The target is large ribosomal subunit protein bL20 from Listeria monocytogenes serovar 1/2a.

Target sequence: MPRVKGGTVTRKRRKKIVKLAKGYYGSKHLLFKVANQAVMKSYQYAYRDRRQKKRDFRRLWIARINAAARMQDLSYSKLMHGLKLAGIDINRKMLADLAVNDIASFNTLADSAKKALAK

Starting minibinder sequence: EISISEFIDLFALFVRMVEEAPPENREDIKEFFIESFEENFGPAMPKYFKIFKELVNEFLEEQ

Folding the sequences together gives this model.
């Protein structure tokens, strides 16, 4: 069980939590509530190991693509393979951006990948 | 209720937190995210909840 720390750093923790949640939108209050709970638990654990590599942006891009592809019944690997078969050359950063900001365009690309895989 | 873009970002947040945490705490983070998702969205969005559970379990198995 994590130990409860005093409230002397509450303001700093709130600033950090808000900063981490800033990239998420939609139901902002609800998403912040979930992220706040998760970030506070993670800080208790991560306090012991701060030397891990930070910010593997490629892995975050892949996570976003994977989640969006799964909603279309595709694995990340099948999506990427299908896009290659369809002749669509899009980098992971752009594809992840579409998944978050323009899901309709992402779904169009996913449909193209499905059609190419079905050949 | 949660939008598909918020769902995607929530999974990305899970991945980020697991990668920053000690390996011994990763299952605790998974259980926390699953319980929080169920509590906030589960009854209203059962398909999203099923897929979220699959994504987080699959991610930890690959680690």
């Amino acid at each position: 069980m994590p130990r409860v720390k005093g409230g002397t750093v509450t303001r700093k923790r709130r600033k950090k939590i808000v900063k981490l949640a800033k990239g998420y939108y939609g139901s902002k209050h609800l998403l912040f509530k979930v992220a706040n709970q998760a970030v506070m638990k993670s800080y208790q654990y991560a306090y012991r190991d701060r030397r891990q590599k930070k910010r593997d942006f490629r892995r975050l891009w892949i996570a976003r693509i994977n989640a969006a592809a799964r909603m279309q019944d595709l694995s990340y690997s099948k999506l990427m393979h299908g896009l290659k078969l369809a002749g669509i050359d899009i980098n992971r950063k752009m594809l992840a951006d579409l998944a978050v900001n323009d899901i309709a365009s992402f779904n169009t690309l996913a449909d193209s990948a499905k059609k190419a895989l079905a050949k | 209720e949660i939008s598909i873009s918020e769902f995607i970002d929530l999974f990305a947040l899970f991945v980020r937190m697991v990668e920053e945490a000690p390996p011994e705490n990763r299952e605790d983070i998974k259980e926390f995210f699953i319980e929080s998702f169920e509590e906030n969205f589960g009854p209203a969005m059962p398909k999203y909840f099923k897929i979220f559970k699959e994504l987080v379990n699959e991610f930890l198995e690959e680690q």

All structures, and all verdicts on whether a change strengthened, weakened or maintained binding, were computed rather than measured.

## Trial 1

M17Y and I51L were made in the starting binder. M17, in helix 1, had touched target A38 and V39, and I51, in helix 3, target R70 and M71. Predicted affinity decreased. The complex could not be modelled reliably, so no contacts explained the loss. The starting binder remained the template, the best design so far.

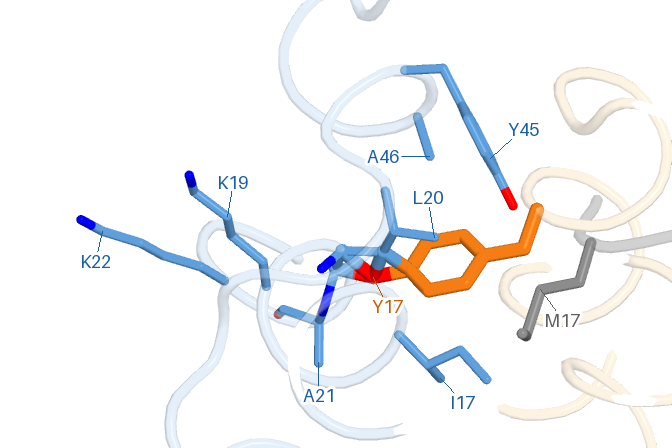
M17Y near target L20, Y45 and A46, with the old side chain gray, the new one orange and target residues blue. Here and below, any dashes link polar atoms that lie close in one sampled model; some don't hold up in repeat predictions, and the text doesn't count them.

## Trial 2

S5K, R16Q and E19M all altered helix 1. S5 and R16 had grazed target V100 and L60, respectively, while E19 formed a salt bridge with target R59 but lay near the acidic D56. Predicted affinity was far higher, and this design became the template.

The binder shifted, setting K5 against target V100, Q16 against L60, and M19 across D56, R59 and L60. Methionine probably relieved charge repulsion while adding nonpolar contact, although its contribution was not isolated.

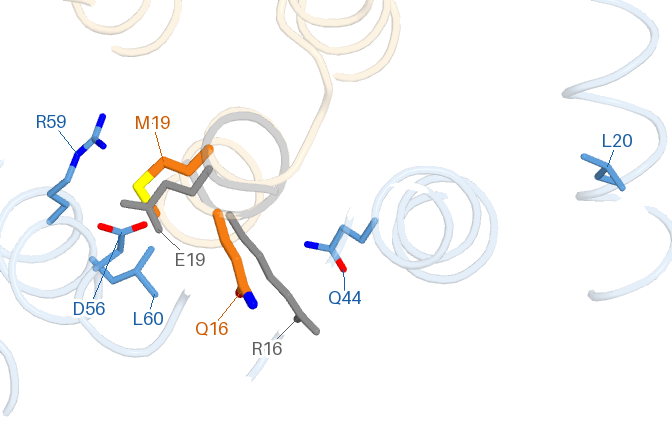
E19M and R16Q with target D56, R59 and L60.

## Trial 3

M19E replaced the methionine lying on target D56, R59 and L60, while S36T and N40H changed helix 2 residues that had no stable partner. Predicted affinity was lower, and the template stood.

In a shifted pose, T36 touched target F32, and H40 hydrogen-bonded to the target backbone at K28, H29 and F32. E19 regained its salt bridge, but renewed repulsion from target D56 may have outweighed these additions.

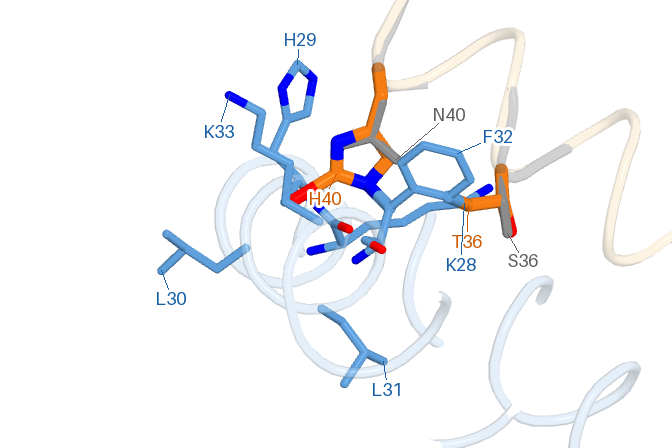
N40H and S36T near target K28, H29 and F32, with the old binder overlaid on the new pose.

## Trial 4

P22L changed a loop proline without lasting target contact, and I51W enlarged the residue beside target R70 and M71. Predicted affinity decreased, so neither was kept.

L22 reached target Q44 and Y47, and W51 retained the isoleucine's partners. The contacts did not explain the decline, though losing proline's rigidity or accommodating a bulky indole could have been costly.

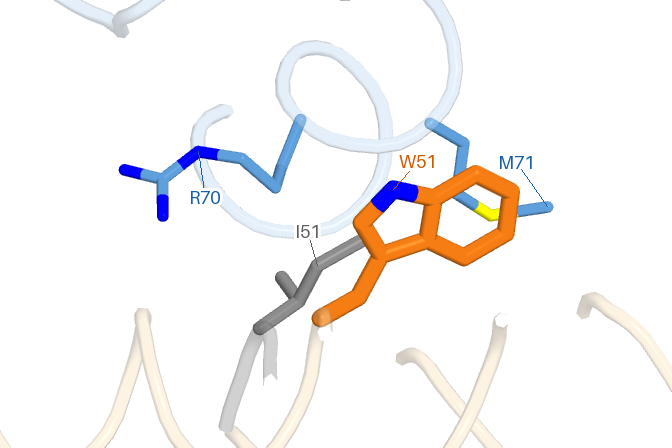
I51W beside target R70 and M71.

## Trial 5

Q16E, F32I and N40K came next. Binder Q16 had rested on target L60, binder F32 had brushed target I17, and N40 had no regular partner. Predicted affinity was essentially unchanged, and the template was retained.

The binder moved, E16 forming a salt bridge with target K53, I32 meeting Q37, A38 and K41, and K40 hydrogen-bonding to H29. One arrangement had apparently been traded for another of similar worth.

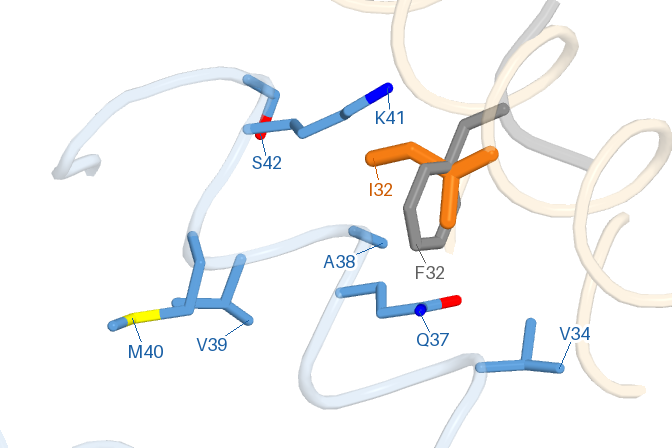
F32I with target Q37, A38 and K41.

## Trial 6

I29F and S36W put aromatic rings at unengaged helix 2 positions, while Y48F removed the hydroxyl from a ring touching target M71. The variant had lower predicted affinity and was set aside.

With the binder repositioned, F29 met target S42 and Y45, W36 touched L30 and V34 and hydrogen-bonded to Q37, and F48 stayed on M71. The added bulk may have forced a poorer overall fit.

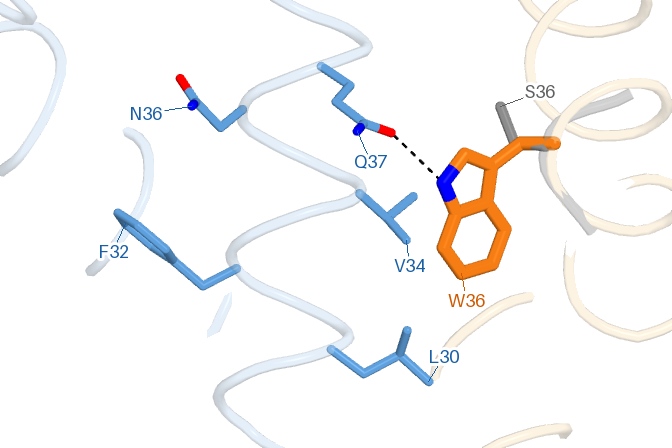
S36W with target L30, V34 and Q37.

## Trial 7

M19N shortened the side chain spanning target D56, R59 and L60, and D28E lengthened a helix 2 acid paired with target R13. Predicted affinity decreased, leaving the template in place.

The pose changed, with N19 reaching only target R59 and E28 lying against target L20. Either reduced packing by the small, polar asparagine or the lost salt bridge could have been responsible.

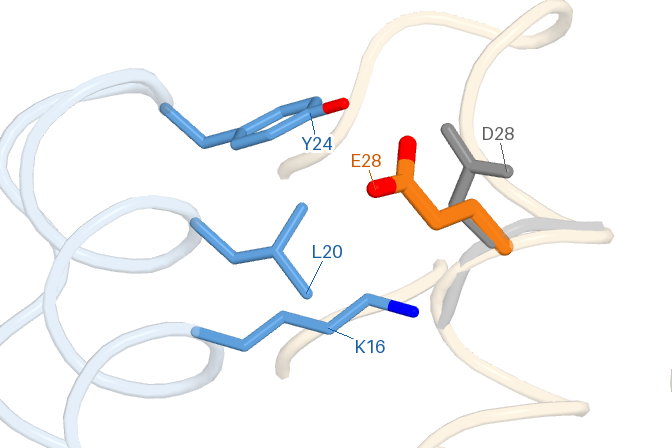
D28E near target K16, L20 and Y24, with the old binder overlaid on the new pose.

## Trial 8

I8F and A12W enlarged two helix 1 residues, and F37V shrank one in helix 2. I8 had nestled against target R64, A68 and A99, and A12 against R64, whereas F37 had no consistent target contact. Predicted affinity was far lower, and all three were discarded.

No dependable pose emerged. Two large rings plausibly crowded a closely fitted surface, though F37V might also have disturbed the binder's fold.

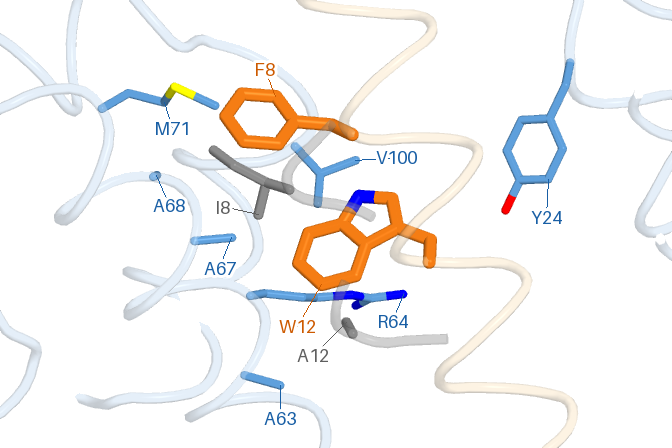
I8F and A12W near target R64, A67 and A68.

## Trial 9

I8F, at the site facing target R64, A68 and A99, was now combined with P22V and I29V, at positions lacking steady partners. Predicted affinity decreased sharply, and the template stood.

Again the binder could not be placed with confidence. I8F was common to both large losses, suggesting too little room for phenylalanine, although it was never tested alone.

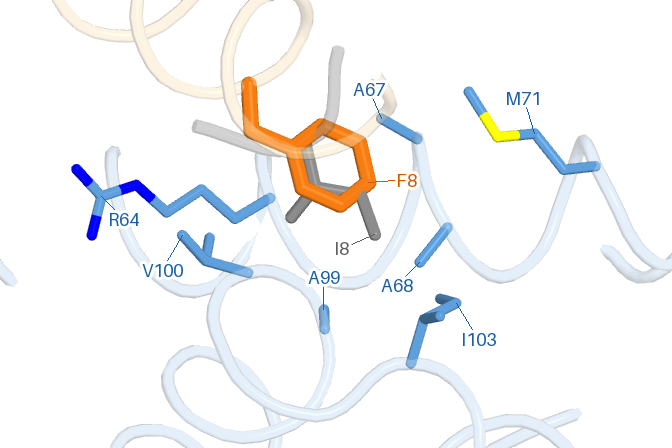
I8F near target R64, A68 and A99.

## Trial 10

F32Q replaced the binder ring that skimmed target I17, and Q63E changed the terminal residue, which hydrogen-bonded to target R59. Predicted affinity stayed about level, and neither was adopted.

In an altered pose, Q32 touched target K41 and hydrogen-bonded to S42, while E63 formed a salt bridge with R59. Such polar contacts may only have repaid the cost of displacing water.

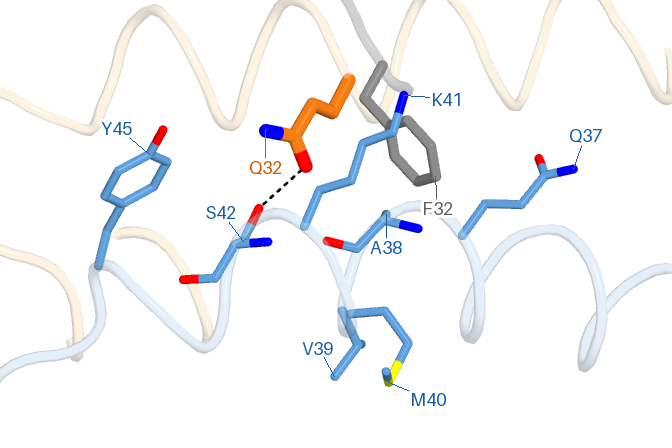
F32Q with target K41 and S42.

## Trial 11

F7W, M19W and K47F introduced large aromatic side chains. F7 had leaned on target M71, which K47 in helix 3 only grazed, and M19 had covered target D56, R59 and L60. A large decrease in predicted affinity ruled out the set.

W7 touched target A67 and M71, and F47 also met M71, but W19 kept only R59. The binder shifted, and its E54 lost a salt bridge to target R70. The rings probably kept the helices from seating as before.

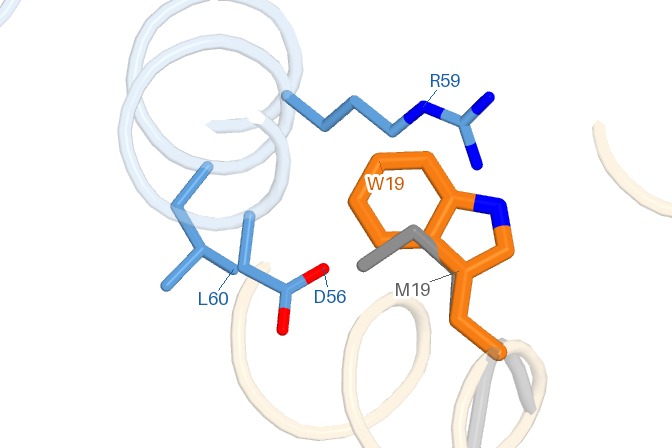
M19W near target D56, R59 and L60, with the old binder overlaid on the new pose.

## Trial 12

I4P changed a residue early in helix 1 that touched target M71 and I103. It came with M17R and R26H, at positions without persistent target contact in the template. Predicted affinity increased, and all three were carried forward.

P4 kept target M71, R17 reached M40, and H26 stayed free. Binder F7, I8 and P22 gained contact with target A67, M71 and A46, respectively, while I51 left M71. Proline is often tolerated in a helix's first turn, and this repacking may have helped, but no single substitution could be credited.

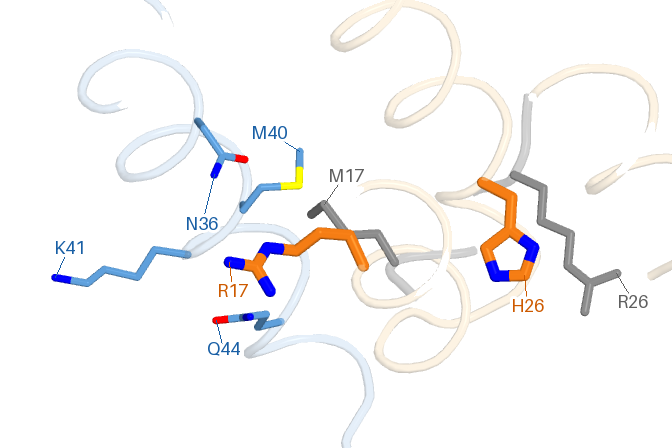
M17R and R26H with target M40, K41 and Q44.

## Trial 13

D9N neutralized an acid in glancing contact with target R64 and V100, and K47R replaced a lysine paired with target D73. Predicted affinity was slightly higher, making this the template.

N9 remained peripheral. R47 preserved the salt bridge and added a hydrogen bond to the backbone of target M71. Arginine's guanidinium group can serve several acceptors at once, a plausible source of the small gain.

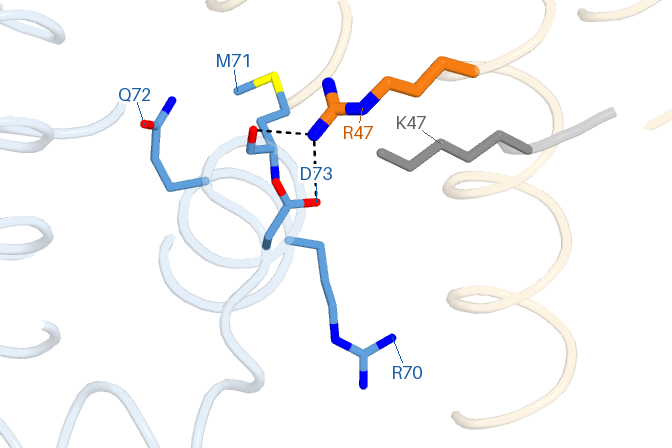
K47R with target M71 and D73.

## Trial 14

S36D placed an acid at an unengaged helix 2 position, and Y48L replaced the tyrosine on target M71. Predicted affinity increased, and both entered the template.

The binder shifted, with D36 against target L30 and L48 still on M71, although binder I8 lost its contact with M71. Leucine may have fitted the methionine better, or aspartate may have suited this generally basic target; their effects were not separated.

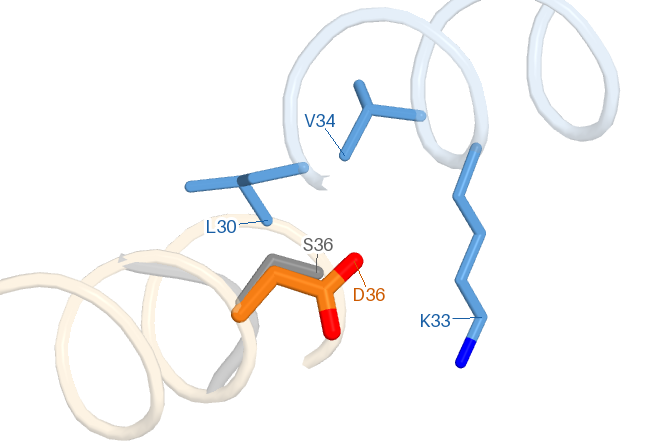
S36D near target L30, K33 and V34, with the old binder overlaid on the new pose.

## Trial 15

E1H, N25K and V56T altered the N terminus, helix 2 and helix 3, all at sites without stable target partners. Predicted affinity was comparable, so the template was kept.

Although the pose moved, none of the new side chains engaged the target, which probably explained the indifference.

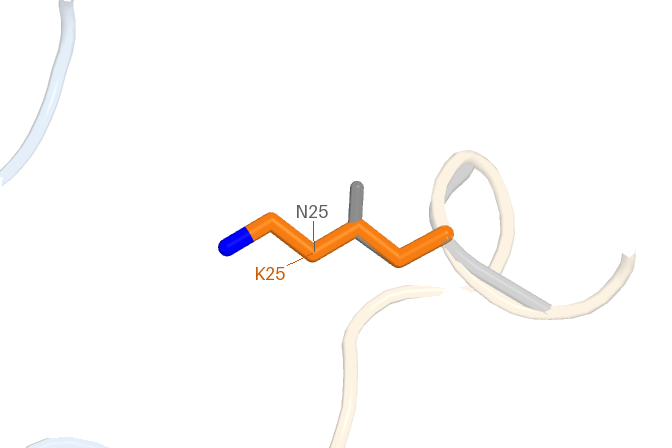
N25K, with the old binder overlaid on the new pose and no target residue near enough to draw.

## Trial 16

M19E was combined with F32Q and E39K. M19 had spanned target D56, R59 and L60, binder F32 now lay on target K33 and Q37, and E39 in helix 2 had no fixed partner. Predicted affinity was lower, and the set was dropped.

In a rearranged complex, Q32 met target R13, K39 reached M1, T8 and V9, and E19 paired with R59. Binder F7, L48 and L55 lost their respective contacts with target A67, M71 and R70, packing that the new interactions apparently could not replace.

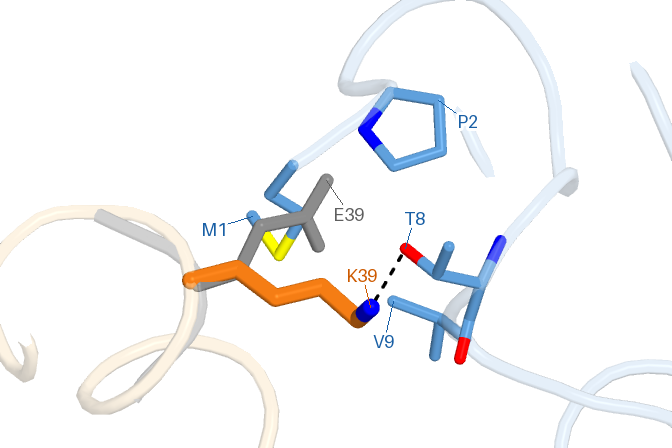
E39K near target M1, T8 and V9, with the old binder overlaid on the new pose.

## Trial 17

E1H changed the free N terminus, while M19E and R47K restored starting residues. M19 had covered target D56, R59 and L60, and R47 had engaged M71 and D73. Predicted affinity decreased, and the template stood.

In the shifted pose, H1 and K47 only brushed target H29 and D73, respectively, and binder E54 and Q63 lost their bonds to target R70 and R59. E19 paired with R59 but again approached D56. Since E1H had been tolerated in trial 15, the reversions were the likelier causes.

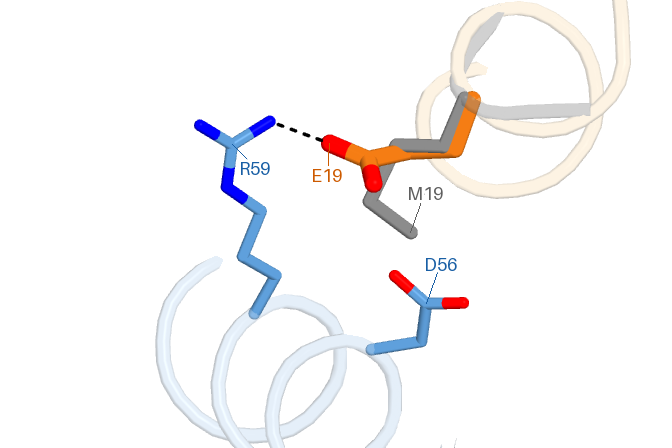
M19E near target D56 and R59, with the old binder overlaid on the new pose.

## The resulting design

The best design came from trial 14, with far higher predicted affinity than the start and a confidently modelled interface. It carried I4P, S5K, D9N, R16Q, M17R, E19M, R26H, S36D, K47R and Y48L.

Final sequence: EISPKEFINLFALFVQRVMEAPPENHEDIKEFFIEDFEENFGPAMPRLFKIFKELVNEFLEEQ

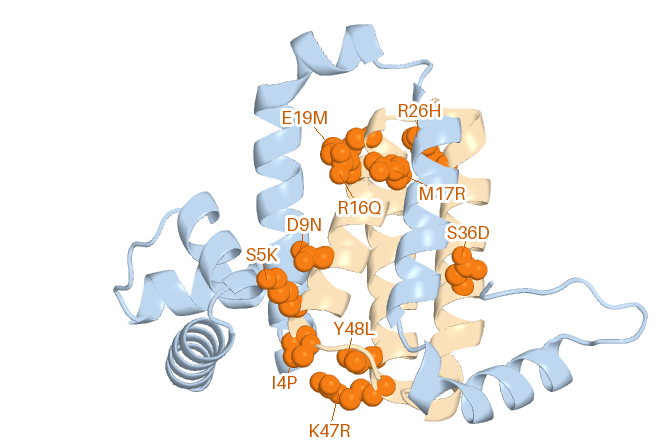
The final complex, with the target pale blue, the binder pale orange and side chains that differ from the start as orange spheres.

The predictions favored a largely nonpolar helix 1 face, with binder F7, I8, F11, A12 and V15 covering target L60, A63, R64, A67, A68 and M71. At binder position 19 they favored flexible, uncharged methionine across target D56, R59 and L60. In helix 3, they favored aliphatic L48, I51 and L55 around target R70 and M71, acidic E54 and E58 paired with R70, and arginine at 47 reaching D73. Helix 2 added contacts from binder F32, F33 and D36 to target L30, K33, V34 and Q37, though position 32 seemed tolerant of change.

With the caution that substitutions always came in groups, the predictions argued against phenylalanine at binder position 8, glutamate, asparagine or tryptophan at 19, and leucine or tryptophan at 51. Overall, they favored preserving the close fit of helices 1 and 3 over adding aromatic bulk or outlying contacts.